# Redesigning a minibinder against a Planctomycetota peptidyl-prolyl cis-trans isomerase

The binder covered a patch of exposed β-strands and flanking loops on a peptidyl-prolyl cis-trans isomerase from Planctomycetota, a surface that mixed polar side chains with hydrophobic ones. All structures and binding effects described here come from computation, not from measurement.

Target sequence: MSRIWWTTCCLTIVCLLVAGCDPPSPQGKLPPNGASKEPPQVTPGPVDPDAPEEYTTTASGLKYRIRRRSEGKKPTVKSIVKVHYRGQLQDGKIFDTTYGKMGQSTQFPVTQVIPGWTEGLQLIGEGGMIELDIPADLGYGSKGAGQLIPPDADLHFLVEILEVTP

Starting binder, 78 residues: QKLRELLSERQRKELDDLLRKHGFSEEEIEEMYRNLRERNALGSPARARNKDGKEAQVFINIKGEAFLIVDGKAYKLQ

Modelled complex:
């Protein structure tokens, strides 16, 4: 169940047109009570239509690609960022995320996270979204972290900056 | 046994005082400590929310230094 599910669901429903073709109702006039009773769902925001497909490698070895540009202020080393993120191992296994049912944003001082994040967060501004491919040297190194991040793991993150506090 | 403590006694006193100052009850502070032990094992920051909806987060960085984030400020626990 991913963010492409609604697109995939639409393609699947095309084969079963009856389910997706119910008559629309004028929801704006008289919405039913409790129409929005589902728990909050937190999903990544939109990707820019012209977002680059290719990754850029910085001098440190960090690889990134900007998914959504922002004119908002960029974090500095003194900043606190409020973010949504999803972290994955090289095999795609999610080891941590703020997205999903009952998802909540998390705050970090920019200098108190793994080095790949410290560098990567300063590449976009408030409101932006970035993907980071973080080699282990810029991540948790040979020690790993907890039971979910093994030694020498390369990490993939999707990060949205919701707020930058100087 | 003290080596298993995530925070020193001084750090815990400082954290308690800061959380009380920011409007967290003793029960909410205990929930923070419970979450801190669980979250740190998974690498995620621990959270607590008071009855007014204010959120506090505690995390321990890769160097073992502990931080409280509340009201847009980061406090390094001494």
């Amino acid at each position: 169940m991913s963010r492409i599910w609604w697109t995939t669901c639409c393609l699947t429903i095309v084969c079963l047109l009856v389910a997706g073709c119910d008559p629309p109702s004028p929801q704006g006039k008289l919405p039913p009570n409790g129409a929005s009773k589902e728990p909050p769902q937190v999903t990544p925001g939109p990707v820019d239509p012209d977002a680059p497909e290719e990754y850029t490698t910085t001098a440190s070895g960090l690889k990134y690609r900007i998914r959504r540009r922002s004119e908002g202020k960029k974090p500095t080393v003194k900043s606190i960022v409020k973010v949504h993120y999803r972290g994955q191992l090289q095999d795609g296994k999610i080891f941590d995320t703020t997205y999903g049912k009952m998802g909540q944003s998390t705050q970090f001082p920019v200098t108190q996270v793994i080095p790949g994040w410290t560098e990567g967060l300063q590449l976009i501004g408030e409101g932006g979204m970035i993907e980071l491919d973080i080699p282990a040297d810029l991540g948790y190194g040979s020690k790993g972290a907890g039971q979910l991040i093994p030694p020498d793991a390369d990490l993939h993150f999707l990060v949205e900056i919701l707020e930058v506090t100087p | 046994q003290k080596l298993r403590e995530l925070l020193s006694e001084r750090q815990r006193k400082e954290l308690d005082d800061l959380l009380r100052k920011h409007g967290f009850s003793e029960e909410e502070i205990e929930e923070m400590y419970r979450n801190l032990r669980e979250r740190n094992a998974l690498g995620s920051p621990a959270r607590a929310r008071n009855k007014d909806g204010k959120e506090a987060q505690v995390f321990i960085n890769i160097k073992g230094e502990a931080f409280l984030i509340v009201d847009g400020k980061a406090y390094k626990l001494q």

At the start, the binder's β-strands lay over the target's strand from Thr106 to Pro109 and reached its Gln104, Gln112, Ile80 and Asp96, while a binder loop touched target Leu148. Each step made one or more replacements in the running best and was compared with it.

## Step 1: Phe59Ile

Phe59, on the binder's second strand, rested against target Pro109 and Gln112. Isoleucine in its place was predicted to impair binding severely, and no reliable complex emerged. Aromatic rings stack well on proline, and a smaller, branched side chain probably could not cover the same surface. The starting design remained the running best.

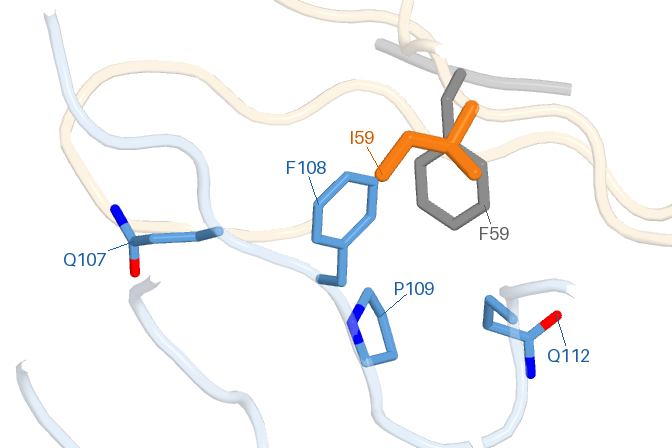
Phe59Ile near target Phe108, Pro109 and Gln112, with the old side chain gray, the new one orange and target residues blue. Here and below, any dashes link polar atoms that lie close in one sampled model; the discussion ignores those that don't recur across predictions.

## Step 2: Glu65Leu/Ala74Ser

Glu65, on the binder's third strand, grazed target Gln112, and Ala74, on the fourth, lay against target Ile80. The double variant was a poorer predicted binder and was dropped. Its placement on the target was uncertain. Losing a surface charge or putting a hydroxyl beside isoleucine could have been responsible, but the effects could not be separated.

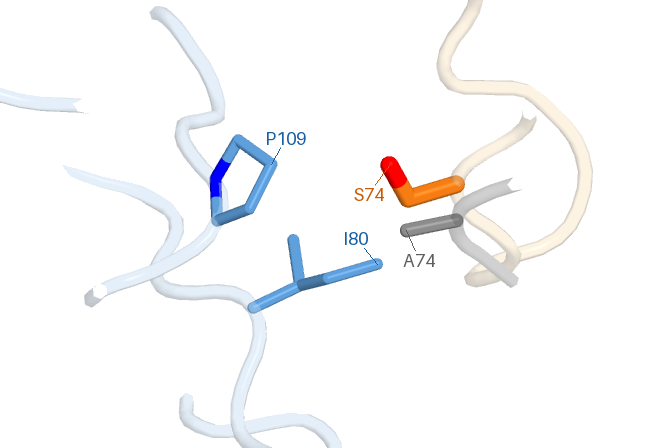
Ala74Ser beside target Ile80 and Pro109.

## Step 3: Gln57His

Gln57, on the binder's second strand, lay along target Thr106 and Gln107 and hydrogen-bonded to the latter's backbone. Histidine was predicted to be neutral and was not kept. It touched the same residues and still hydrogen-bonded to Gln107, suggesting that either polar side chain could serve. Elsewhere, binder Arg47 traded a hydrogen bond to target Thr106 for one to Gln104, and binder Leu42 reached target Phe95.

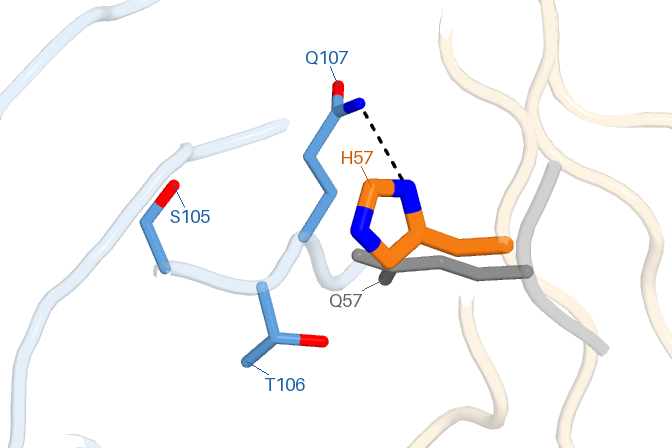
Gln57His alongside target Ser105, Thr106 and Gln107.

## Step 4: Arg39Asn

Arg39 sat in a binder loop, without any lasting contact with the target. Its replacement by asparagine was predicted to improve binding greatly, and the variant became the running best.

Asn39 made no lasting contact either, but the binder shifted on the target. Its Phe59 now reached target Phe108, and its Arg47 gained a hydrogen bond to target Gln104. The effect was presumably indirect, perhaps because asparagine accommodates loop conformations that arginine adopts less readily.

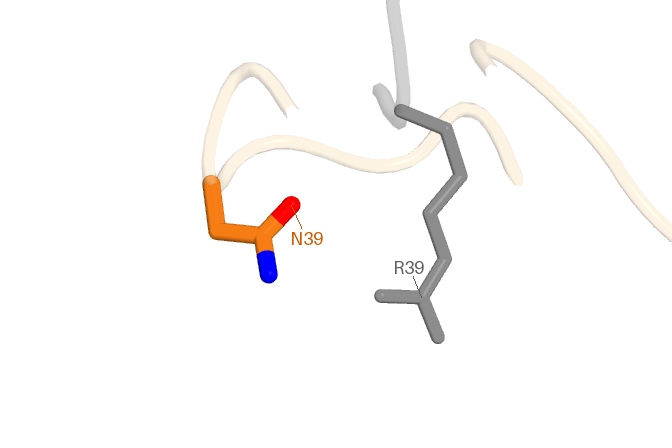
Arg39Asn, with the old binder laid onto the new pose and no target residue close enough to draw.

## Step 5: Ile69Ala

Ile69, on the binder's third strand, now nestled against target Ile80, Gln107 and Pro109. Trimming it to alanine gave a far poorer predicted binder with no dependable pose, and isoleucine stayed. A methyl group probably left this largely hydrophobic patch unfilled.

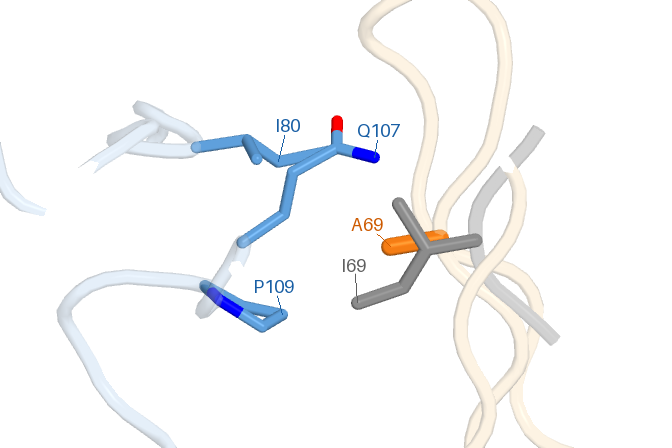
Ile69Ala facing target Ile80, Gln107 and Pro109.

## Step 6: Arg37Asn/Asn40Tyr

Both positions lay in a binder loop, where Arg37 brushed target Thr106 and Asn40 brushed target Leu148. Together the replacements left predicted binding about the same, and neither was carried forward. Asn37 had no lasting partner, and Tyr40 only skimmed target Asp96. Marginal contacts had been lost or exchanged, which may explain the lack of effect.

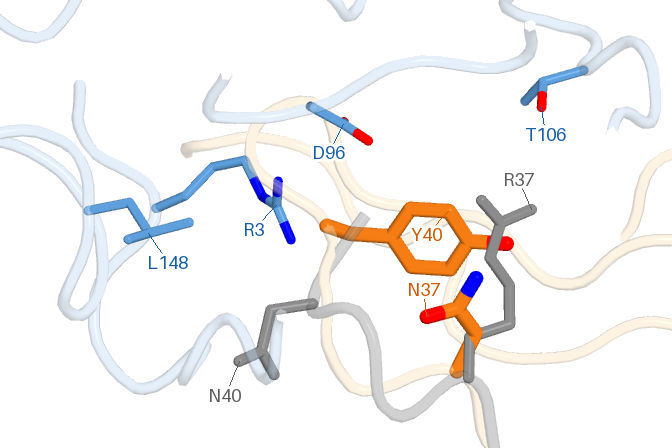
Arg37Asn/Asn40Tyr near target Asp96, Thr106 and Leu148.

## Step 7: Arg37Lys

Binder Arg37, with its light touch on target Thr106, was next replaced alone. Lysine was predicted to be neutral, so arginine stayed. The new side chain grazed target Thr97 instead, much as one might expect from another long, positively charged residue at the rim.

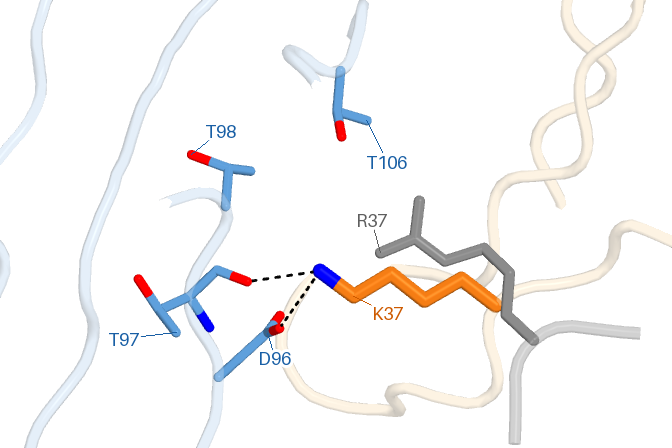
Arg37Lys near target Asp96, Thr97, Thr98 and Thr106.

## Step 8: Arg37Met

Methionine offered a long but uncharged substitute for the same arginine at the edge of target Thr106. It was predicted to be deleterious and was discarded. Met37 made no persistent target contact, but neither had Asn37 in the neutral double variant, so contacts did not explain the decline. This position may simply have suited polar residues better.

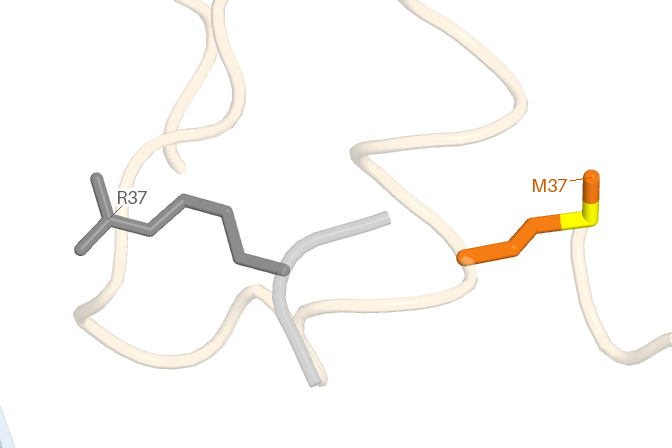
Arg37Met, with the old binder laid onto the new pose and no target residue within drawing range.

## Step 9: Asn61Ile/Phe67Leu

Asn61 and Phe67, on the binder's second and third strands, both pressed against target Gln112, and Asn61 also hydrogen-bonded to it. The pair of replacements was predicted to impair binding sharply and was not adopted. No credible complex was obtained. The glutamine had lost both a polar partner and an aromatic neighbor, and this step alone could not show which mattered.

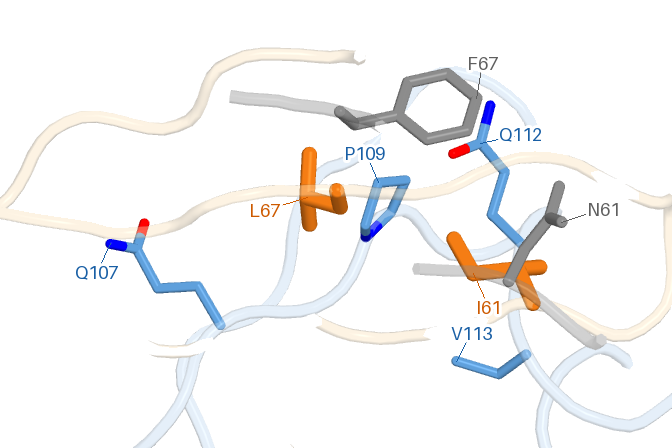
Asn61Ile/Phe67Leu around target Pro109, Gln112 and Val113.

## Step 10: Ile62Val

Ile62, in a binder loop, leaned on the ring of target Tyr140. With valine, predicted binding was essentially unchanged, and the running best kept isoleucine. Val62 still reached Tyr140, so the extra carbon seemed dispensable. The backbone of binder Ala41 also gained a hydrogen bond to target Asp96, without evident benefit.

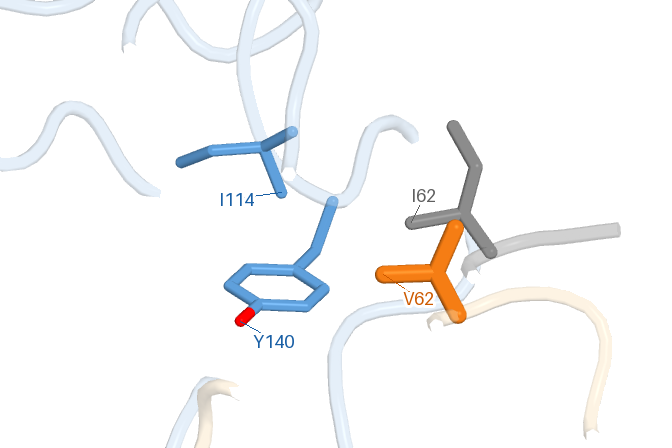
Ile62Val next to target Ile114 and Tyr140.

## Step 11: Phe67Leu

Here binder Phe67, which lay against target Gln112, was replaced while Asn61 was left in place. The result was a much poorer predicted binder, again lacking a trustworthy pose, and was set aside. This replacement alone could therefore account for the loss in step 9, leaving the effect of Asn61Ile unknown. A flat ring probably covered the glutamine, or supported the binder's own sheet, better than leucine could.

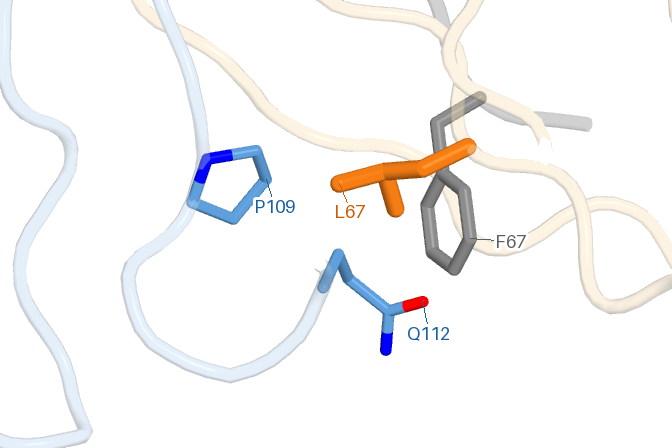
Phe67Leu beside target Pro109 and Gln112.

## Step 12: Arg47Phe

Arg47, on the binder's first strand, lay against target Gln104 and hydrogen-bonded to it, to Thr106 and to the backbone of Ser105. Phenylalanine was predicted to be beneficial and joined Asn39 in the running best.

The ring gave up those hydrogen bonds but stayed against Gln104. Elsewhere, the backbone of binder Ala41 bonded to target Asp96, and binder Glu55 formed a salt bridge with target Lys82. Exposed hydrogen bonds compete with water and often contribute little, so a rigid ring may have served better than a flexible arginine.

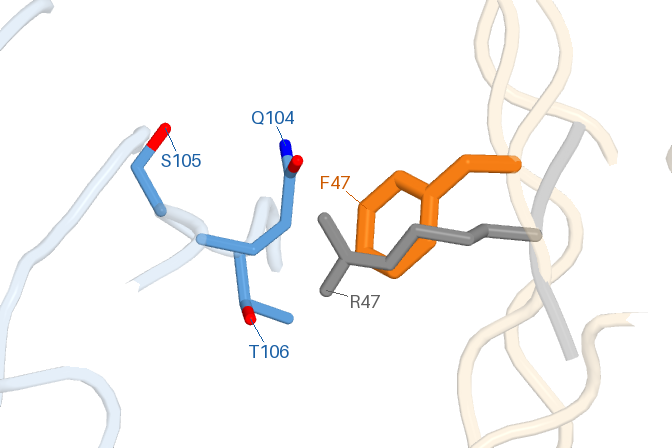
Arg47Phe by target Gln104, Ser105 and Thr106.

## Step 13: Phe47Asn

The binder's new Phe47, resting on target Gln104, was then exchanged for a small polar residue. Asparagine was predicted to impair binding, so phenylalanine remained.

Asn47 hardly reached Gln104, and the pose moved. Binder Ala41 and Leu42 made new contacts with target Asp96, but Ala41 lost target Tyr140 and Ile149, and Leu42 lost target Ile114. A broad side chain at position 47 apparently helped to seat the loop as well.

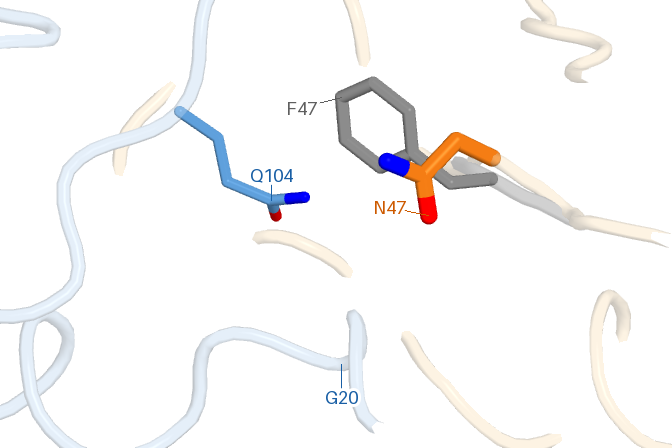
Phe47Asn near target Gly20 and Gln104, with the old binder laid onto the new pose.

## Step 14: Ala74Phe

In the running best, Ala74 on the binder's fourth strand only lightly touched target Ile80 and Pro109. Phenylalanine there made a poorer predicted binder and was not retained. The ring did settle against both residues, but the hydrogen bond between binder Asn61 and target Gln112 disappeared. Its bulk may have disturbed the fit farther along the sheet.

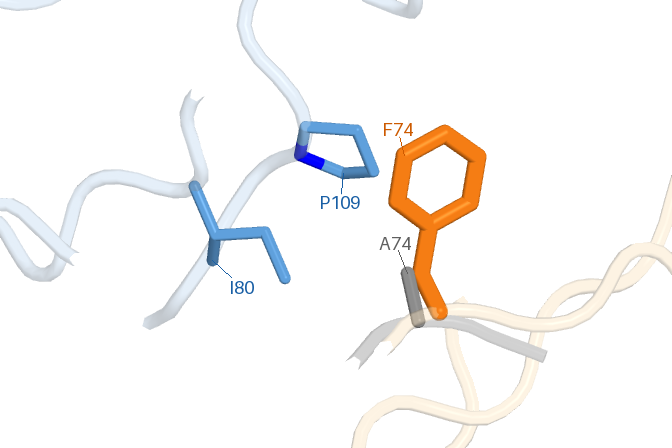
Ala74Phe opposite target Ile80 and Pro109.

## Step 15: Ala74Leu

The same binder alanine, just within reach of target Ile80 and Pro109, was changed to leucine. This was predicted to be neutral, and alanine stayed. Leu74 made firmer contact with Pro109, so the site seemed to have room for a medium hydrophobic side chain without rewarding it.

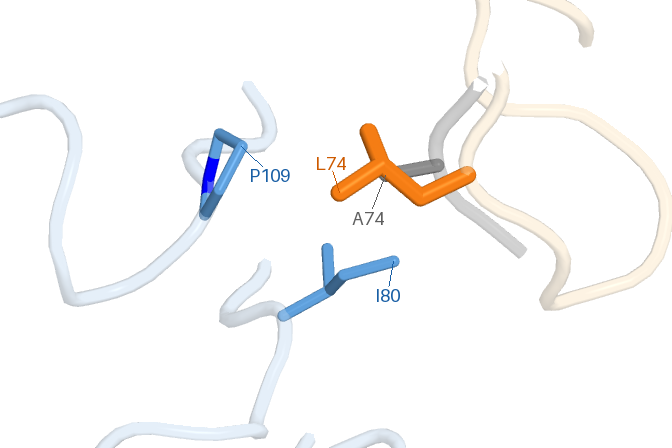
Ala74Leu opposite target Ile80 and Pro109.

## Step 16: Ala41Gln

Ala41, in a binder loop, tucked against target Phe95 and Ile149, while its backbone hydrogen-bonded to target Asp96 and Tyr140. Glutamine was predicted to be deleterious and was rejected. It kept these contacts except for the bond to Asp96. A longer, polar side chain may have fitted awkwardly among the hydrophobic neighbors and nudged the backbone away.

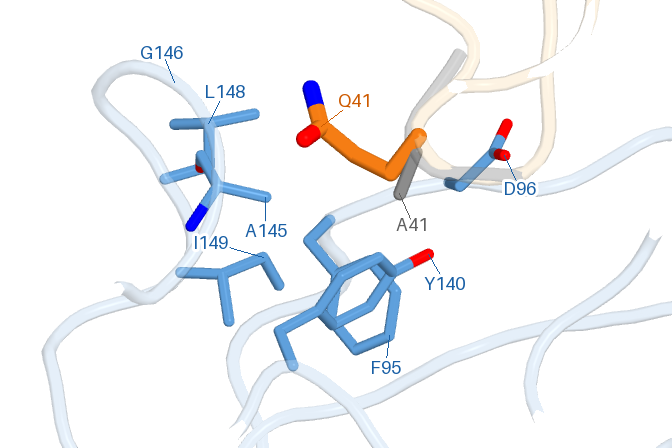
Ala41Gln among target Phe95, Asp96, Tyr140 and Ile149.

## Step 17: Leu42Asn/Pro45Thr

Leu42, in the binder's loop, sat in a pocket lined by target Tyr85, Phe108, Ile114, Trp117 and Phe157. Pro45, on the binder's first strand, lay against target Thr106. The two replacements together were predicted to improve binding, and this variant became the running best.

Asn42 contacted target Phe108 and Val113 and hydrogen-bonded to the backbone of Ile114, while its own backbone bonded to Tyr140. Thr45 only grazed Thr106, which binder Phe47 now reached. Binder Ala41 moved from target Phe95 and Ile149 to Tyr85 and Phe157, and the salt bridge from binder Glu55 to target Lys82 was lost. Satisfying a backbone group in a hydrophobic pocket can be valuable, but removing proline may also have relaxed the binder, so neither replacement could be credited alone.

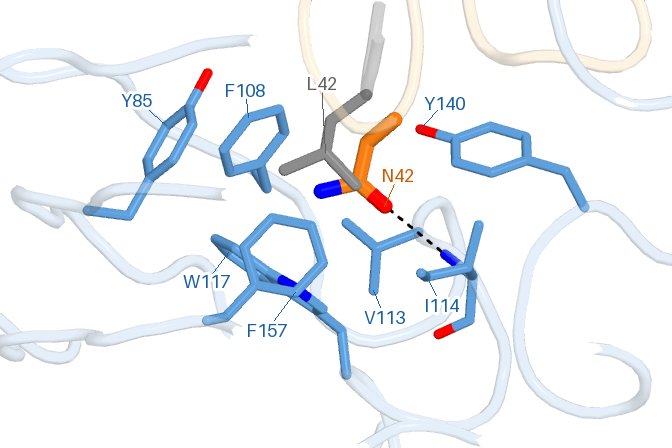
Leu42Asn amid target Tyr85, Phe108, Val113, Ile114, Trp117, Tyr140 and Phe157.

## The resulting design

The best design overall carried Arg39Asn/Leu42Asn/Pro45Thr/Arg47Phe. It was a far better predicted binder than the starting design, and its interface was modelled with confidence.

Final binder: QKLRELLSERQRKELDDLLRKHGFSEEEIEEMYRNLRENNANGSTAFARNKDGKEAQVFINIKGEAFLIVDGKAYKLQ

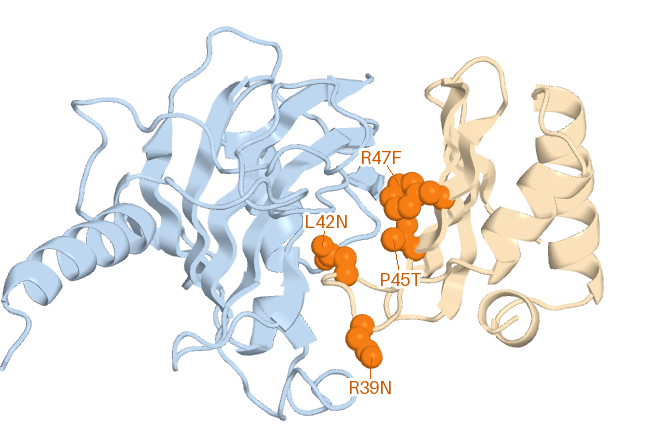
The whole final complex, with the target pale blue, the binder pale orange and side chains that differ from the start shown as orange spheres.

## What this target wants from a binder

The predictions favored a binder sheet with aromatic rings at positions 59 and 67, covering target Phe108, Pro109 and Gln112, and a substantial hydrophobic residue at 69 against target Ile80 and Pro109. At binder position 47, a ring against target Gln104 was preferred to arginine or asparagine. Either glutamine or histidine at 57 could hydrogen-bond to target Gln107. Binder Asn61 bonded to target Gln112, though it was never tested alone.

In the binder's loops, the predictions favored asparagine at 39, a small residue at 41 and, when paired with Thr45, asparagine at 42 reaching the backbone of target Ile114. Position 37 tolerated polar residues, and 62 accepted isoleucine or valine against target Tyr140.

The changes to avoid, on these predictions, were smaller aliphatic side chains at binder positions 59, 67 and 69, methionine at 37, glutamine at 41, and a bulky ring at 74, where alanine or leucine sufficed.